Nanobody variants against the endoribonuclease YbeY

The surface of YbeY covered by this nanobody ran from a helix, across several strands and out along a loop, mixing aromatic side chains with acidic ones. The target was the endoribonuclease from Pseudomonadota, and the binder was a 124-residue VHH.

Target sequence: MVSTDVQRAVDREQTPSDEQIECWIDAALASAQTDRAALTIRFVGESEMSSLNQQFRGRSGPTNVLSFPFEAPDGVPEVEHEMGDIVVCAPLVASEANDQGKTEAAHCAHLIVHGVLHLQGYDHTDERAAQEMESLEIKILAGLGITNPYLLETA

Starting nanobody: QVQLQESGGGLVQAGGSLRLSCTTSGFTGGFITDSWFRQAPGEEREFVGAIRFISGKTDYADSVKGRFTISRDNAKNTFYLQMNSLKTEDTAVYYCAKLKLPYYDSSYHFYFYWGQGTQVTVSS

This is the structural model for those sequences.
Amino acid sequence: MVSTDVQRAVDREQTPSDEQIECWIDAALASAQTDRAALTIRFVGESEMSSLNQQFRGRSGPTNVLSFPFEAPDGVPEVEHEMGDIVVCAPLVASEANDQGKTEAAHCAHLIVHGVLHLQGYDHTDERAAQEMESLEIKILAGLGITNPYLLETA
Amino acid sequence: QVQLQESGGGLVQAGGSLRLSCTTSGFTGGFITDSWFRQAPGEEREFVGAIRFISGKTDYADSVKGRFTISRDNAKNTFYLQMNSLKTEDTAVYYCAKLKLPYYDSSYHFYFYWGQGTQVTVSS
């Protein structure tokens, strides 16, 4: 059973429904073969995201998604199910979706799947790791009916 | 240098309360989790509880749920463990710890920083 906590520091209308979010997270975790997981999705505005982006990446301005894994000592089973926190910048999702000719839902799904894979320990620190993570994202998103986000769209 | 210092330990009767503090000096950026651990003589160090920077979500060991509460005061670079309804089995050295994530963009390279410990003794 996956337990998802959704925090909204923005209006609910700027974010997907809890059902959509849970659907995307379930899809992202299906390949991980975990039967228990807990995580938090926090939707924020540009100001809060800019602060986090500066603090943790040393970059000015907002970014679209950040993932913060939870690390716990071995032998604490209840804590071992905690994956961590994913922070999504709702206004930036909207503007990026518009710029890329995507629905906001499709773009948000990609970012949440991306964040969940990071919480599972996937990374893109070298070309092989990046290809593995992107291939898995593409597969998960295809199962959700969402076009490969790593290809240029043509009308 | 980042240094963590616990305070507030001592002797207390069973059923009583104590509040432990953990104050951080030095560079304070990049910490994602504030935690408490404890170690009784002859035992391994065990997790007590944690609070996450981003979500504010708290997690506790089963043995302390409902009795202990973690909180933060970011203006003072301090976080706390409020311990209520203390039992003799809570007797231990309590350590605070902070988890740092220094580089987000590459592999996660986590570092734990530990305090020196403070003794809590619960008498019957």

All structures and effects described here were computed rather than measured, and real binding may differ. Numbering is sequential along each chain and follows no antibody scheme. Each mutation was made on the working design, meaning the best one up to that point.

The Gly30Arg variant, changed in CDR1, was predicted to bind about as well as the starting design. Glycine only grazed the target's helical Gln55 and Phe56, whereas arginine lay against both. The extra contact brought no evident benefit, perhaps because ordering a long, flexible side chain has its own cost, and glycine stayed.

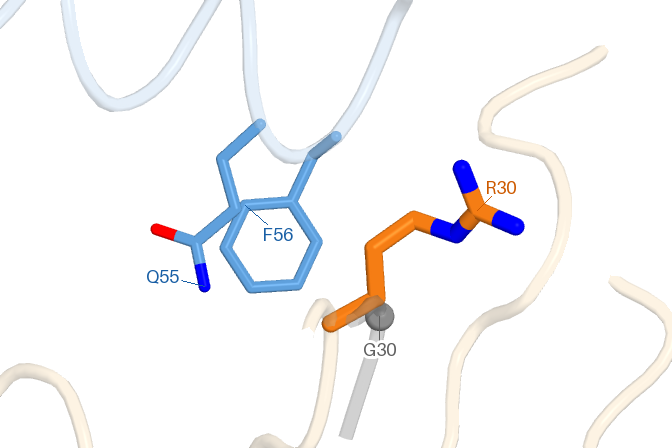
Gly30Arg beside target Gln55 and Phe56, with the old side chain in gray, the new one in orange and target residues in blue. These views use one predicted model apiece and draw its polar contacts as dashes; the description keeps to bonds found in a majority of the models.

Under Arg52Asn, in CDR2, the predicted affinity moved sharply downward. Arginine had rested on target Phe70 and formed salt bridges with Glu82 and Asp85, and the variant could not be placed reliably on the target. Asparagine is short and neutral, so it presumably could not serve that acidic patch.

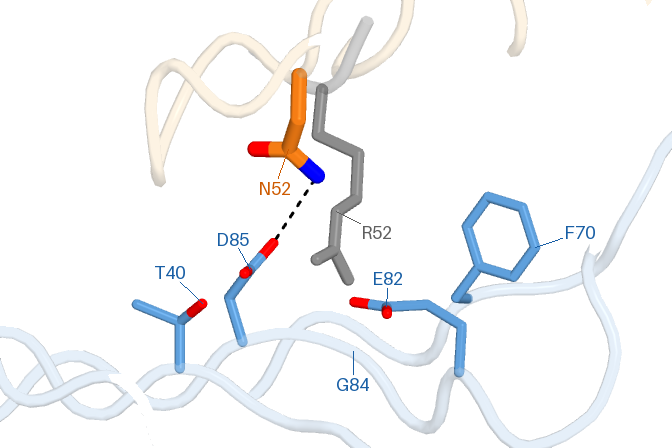
Arg52Asn with target Phe70, Glu82 and Asp85.

Carrying Tyr104Ala, in CDR3, the binder formed a modelled interaction that roughly matched that of the working design. Tyrosine had contacted target Arg57, Leu66 and Ser67 and hydrogen bonded to the Ser67 backbone, while alanine made no lasting contact. The contacts did not explain why this loss cost so little. The mutation was not kept.

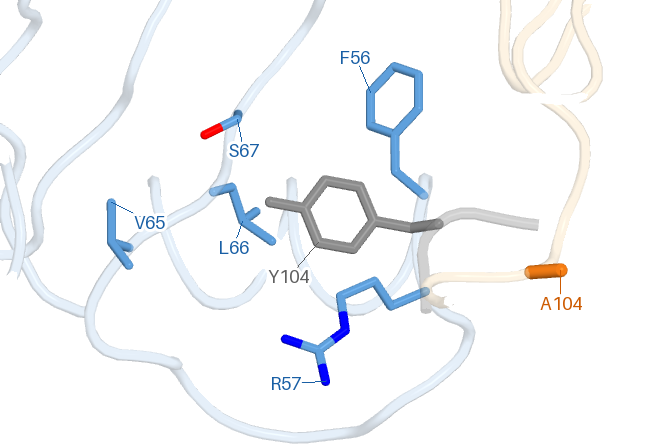
Tyr104Ala with target Arg57, Leu66 and Ser67.

The Phe31Leu variant was expected to lose much of its affinity. This CDR1 phenylalanine only brushed target Phe56, yet leucine left the binder without a dependable pose. One possible reading is that the ring supported the shape of its own loop.

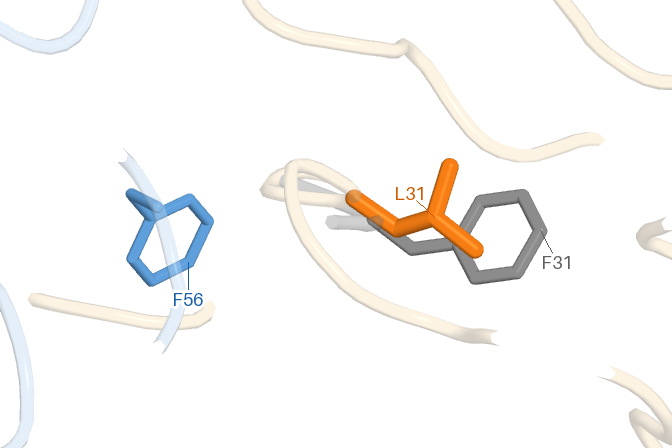
Phe31Leu with target Phe56.

Leu99Tyr, in CDR3, was predicted to be neutral for binding. Leucine had touched target Glu71, while tyrosine met Pro73 and the binder shifted. Binder Gly30 gained a backbone hydrogen bond with target Gln55, but binder Ser55 lost a hydrogen bond to target Asp85. These and other exchanges apparently cancelled out, and leucine stayed.

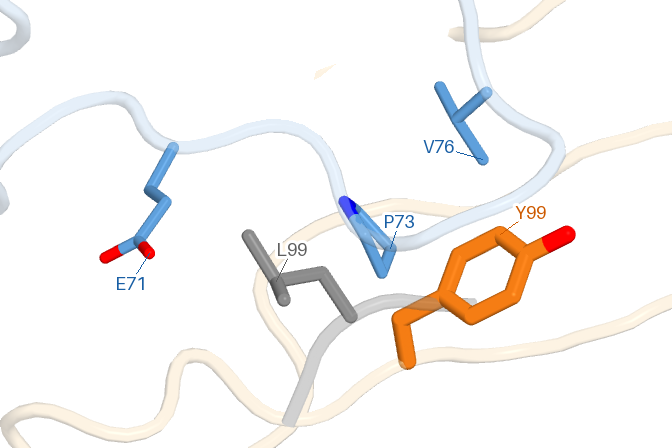
Leu99Tyr with target Glu71, Pro73 and Val76.

With Thr33Met, in CDR1, predicted binding improved greatly. Threonine had hardly reached target Phe70, whereas methionine settled against both Phe70 and Val76. The pose shifted, bringing binder Ile32 onto target Phe70 and binder Leu99 onto target Pro73, while framework Phe47 moved from target Val79 to Pro77. A longer, flexible, nonpolar side chain probably suited this hydrophobic loop better than a short polar one. This became the working design.

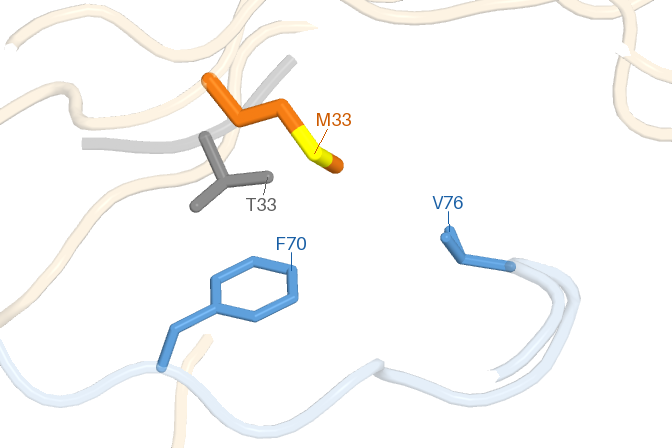
Thr33Met with target Phe70 and Val76.

The Ile32Val variant was predicted to bind less avidly than the new working design. Isoleucine had spanned target Phe56 and Phe70, but valine kept only Phe56. Being one carbon smaller, it seemed unable to bridge the helix and the loop.

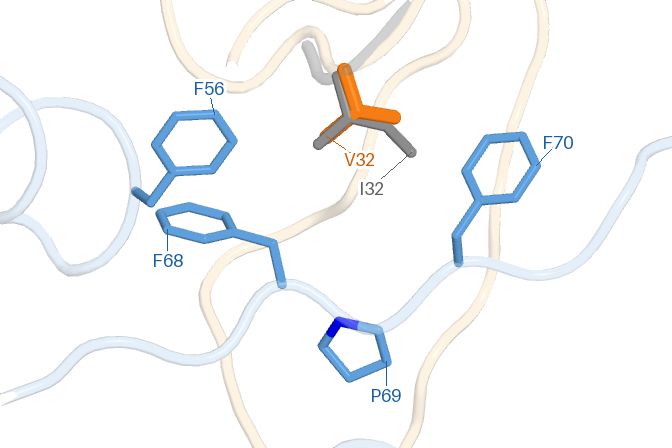
Ile32Val with target Phe56, Phe68, Pro69 and Phe70.

Under Ser55Met, in CDR2, the computed affinity fell steeply. Serine had sat against target Thr40, with a backbone hydrogen bond to target Gln7. No trustworthy pose emerged with methionine, which suggested little room for a long side chain against these strands.

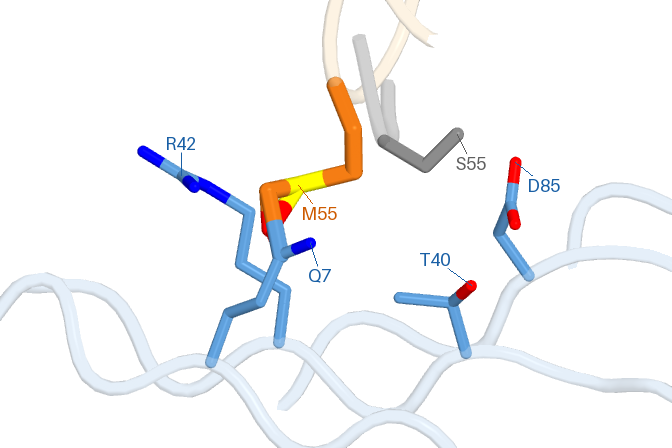
Ser55Met with target Gln7, Thr40, Arg42 and Asp85.

Carrying Lys57Val, also in CDR2, the binder formed a far weaker predicted interaction. Lysine had made a salt bridge with target Asp5 and a hydrogen bond to Thr40, and valine merely skimmed both. Binder Met33 also slipped off target Val76. The loss of lysine's reach and positive charge was the likeliest cause.

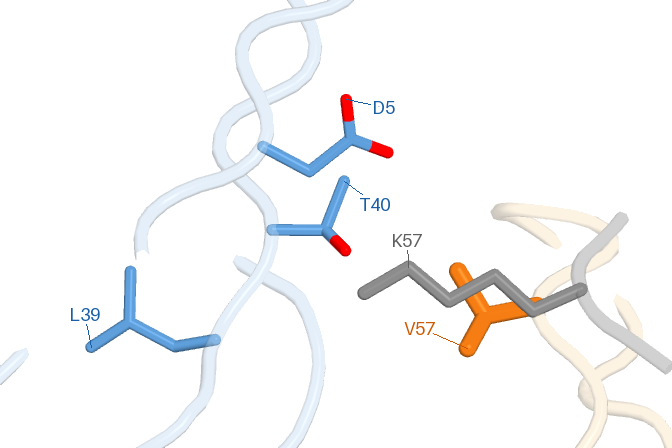
Lys57Val with target Asp5, Leu39 and Thr40.

The Ser55Gln variant was expected to lose a great deal of affinity. In place of serine's close fit at target Gln7 and Thr40, there was again no reliable binding pose. Since polar glutamine and nonpolar methionine both fared badly, size looked like the shared problem.

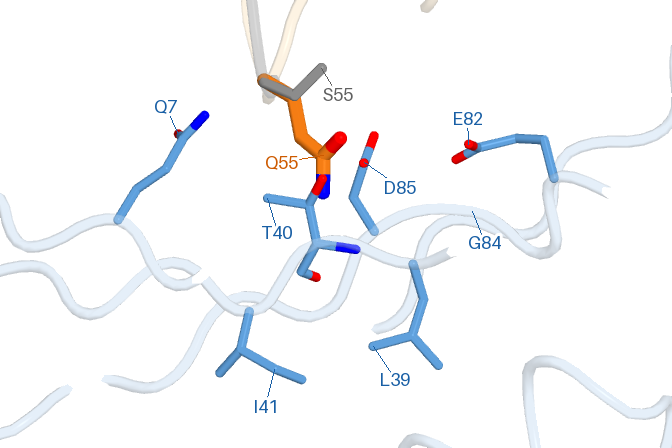
Ser55Gln laid onto the earlier design's pose, with target Gln7, Thr40, Glu82 and Asp85.

Tyr104Gln was computed to be neutral relative to the working design. In the pose adopted with Met33, this tyrosine only grazed target Phe56, and glutamine only grazed target Ser67. Together with the alanine result, this suggested that the position did not need its ring. The working design was unchanged.

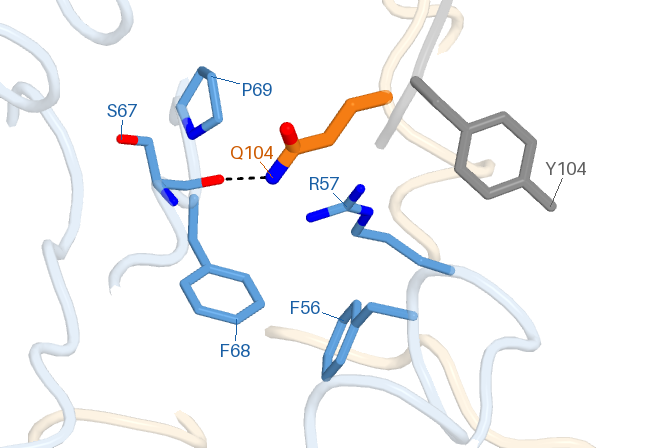
Tyr104Gln with target Phe56, Arg57 and Ser67.

With Ile54Val, in CDR2, predicted binding suffered badly. Isoleucine had nestled among target Leu52, Phe68 and Asp85. Valine kept the latter two but no longer reached Leu52, and binder Met33 lost target Val76. So large a penalty for one carbon pointed to a site that had to be filled completely.

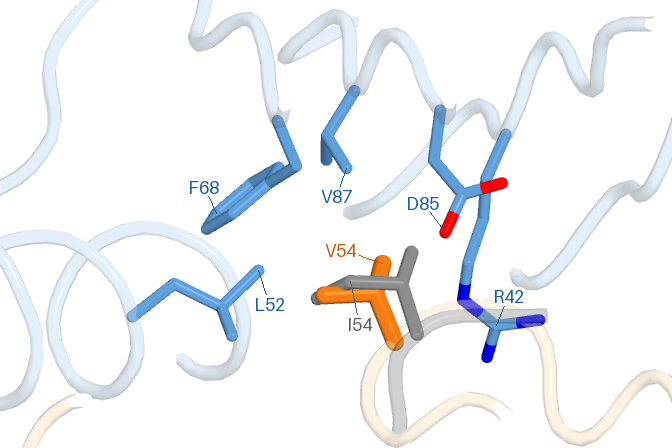
Ile54Val with target Leu52, Phe68, Asp85 and Val87.

The Ile54Leu variant was predicted to bind far less avidly than the working design. Leucine has the same volume as isoleucine but branches farther from the backbone, and the fit against target Leu52, Phe68 and Asp85 gave way to an uncertain pose. The site apparently selected for shape as well as size.

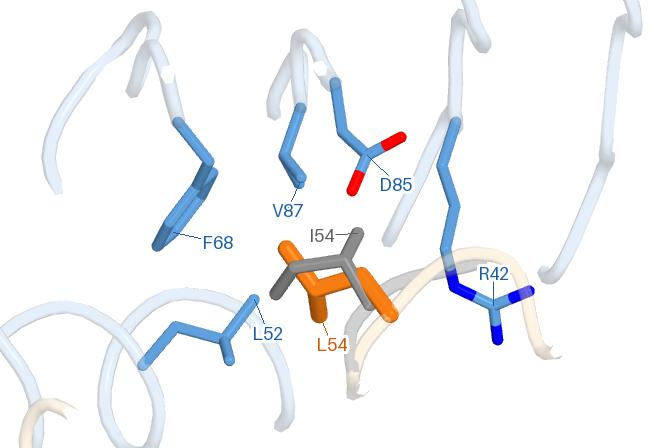
Ile54Leu with target Leu52, Phe68, Asp85 and Val87.

Under Tyr103Asn, in CDR3, the modelled affinity hardly moved. Tyrosine had contacted target Phe56, Arg57, Leu66, Ser67 and Phe68 and hydrogen bonded to the Ser67 backbone. Asparagine held no steady contact, but neighbouring binder Tyr104 took over target Leu66, Ser67 and the hydrogen bond. The adjacent tyrosines seemed able to cover for each other, which might also account for the tolerance at position 104. Tyr103 was retained.

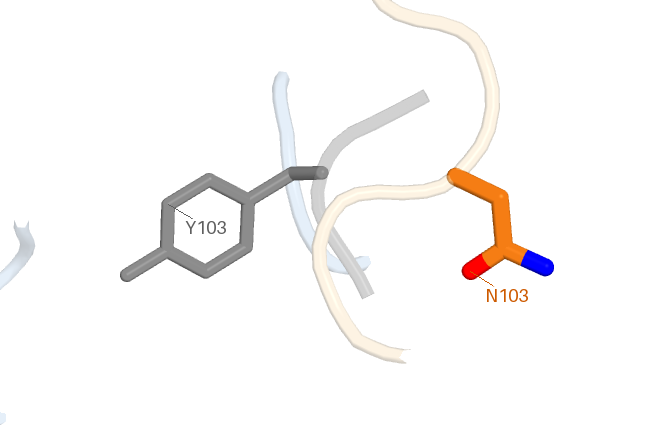
Tyr103Asn with the old binder laid onto the new pose and no target residue close enough to be drawn.

Carrying Leu99Met, the binder formed a weaker predicted interaction than the working design. Leucine by now lay against target Phe70 and Pro73, and methionine kept only Phe70. Nearby contacts rearranged too, with binder Ile32 losing target Phe70. Methionine may have fitted this loop less snugly, although the earlier tyrosine result showed that leucine was not the only option in the starting design.

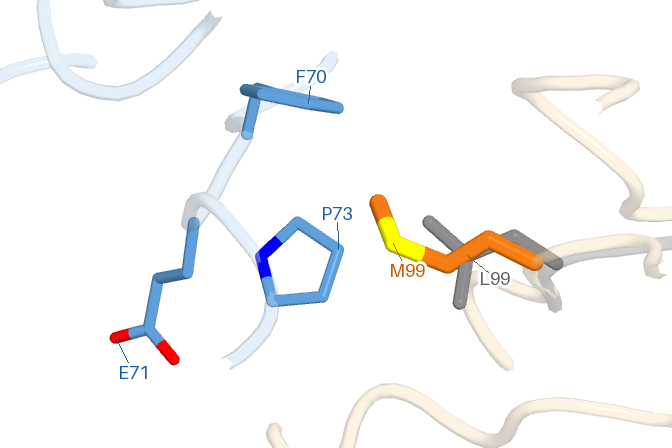
Leu99Met with target Phe70, Glu71 and Pro73.

The Phe112Tyr variant, changed in CDR3, was expected to lose affinity. Phenylalanine had pressed against target Pro73 and Val76, whereas tyrosine made only glancing contact with Pro73. Binder Ile32 and Met33 also lost target Phe70 and Val76, respectively. The added hydroxyl was probably hard to accommodate against this nonpolar stretch.

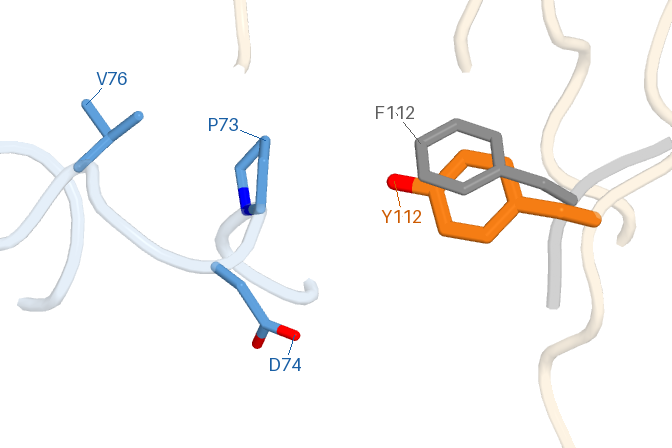
Phe112Tyr with target Pro73, Asp74 and Val76.

Pro102Gln, in CDR3, was predicted to be beneficial for binding. Neither residue touched the target steadily, so direct contacts did not explain the gain. Elsewhere, binder Met33 moved from target Val76 to Pro73, and framework Phe37 and Phe47 picked up target Val76 and Glu78. Similar shifts had accompanied Tyr104Gln and Leu99Met without any benefit, however. Removing proline's backbone constraint may have let CDR3 settle more comfortably. The mutation was carried forward.

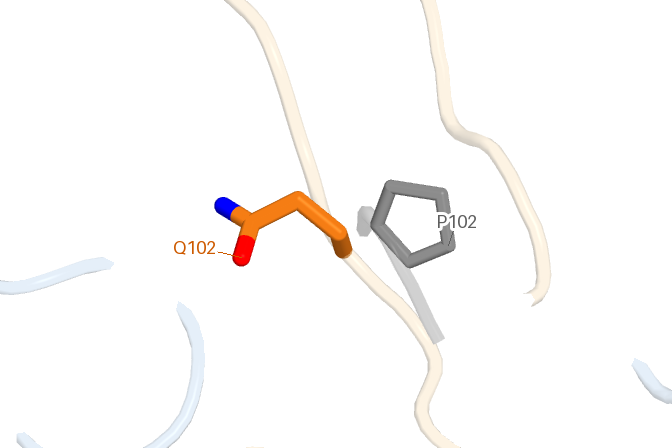
Pro102Gln, with no target residue close enough to be drawn.

The best design overall was Thr33Met+Pro102Gln, which was predicted to bind far better than the start and had a confidently modelled interface.

Final nanobody: QVQLQESGGGLVQAGGSLRLSCTTSGFTGGFIMDSWFRQAPGEEREFVGAIRFISGKTDYADSVKGRFTISRDNAKNTFYLQMNSLKTEDTAVYYCAKLKLQYYDSSYHFYFYWGQGTQVTVSS

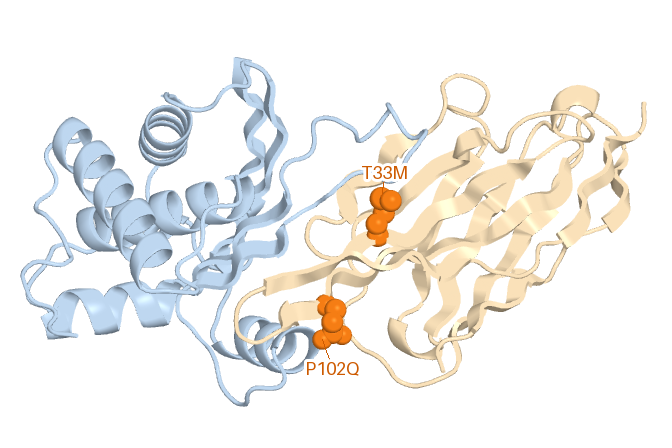
The whole final complex, with the target in pale blue, the binder in pale orange and the side chains of Thr33Met+Pro102Gln as orange spheres.

For this face of YbeY, the predictions favored a closely fitted CDR2. That meant long, positive side chains at binder positions 52 and 57, facing target Glu82 and Asp5, isoleucine at 54 against target Leu52 and Phe68, and a small serine at 55 beside the strands. They also favored nonpolar cover from target Phe56 across to Phe70, Pro73 and Val76, supplied by binder Ile32, Met33, Leu99 and Phe112 together with framework Phe37 and Phe47. Binder Phe31 and Gln102 were preferred despite little or no direct contact, while positions 30, 103 and 104 tolerated the single mutations tried, though the two tyrosines were never removed together. The predictions argued against removing the CDR2 positive charges, enlarging Ser55, trimming Ile32 or Ile54, changing the branching at 54, replacing the ring at 31 with leucine, putting methionine at 99 or adding a hydroxyl at 112.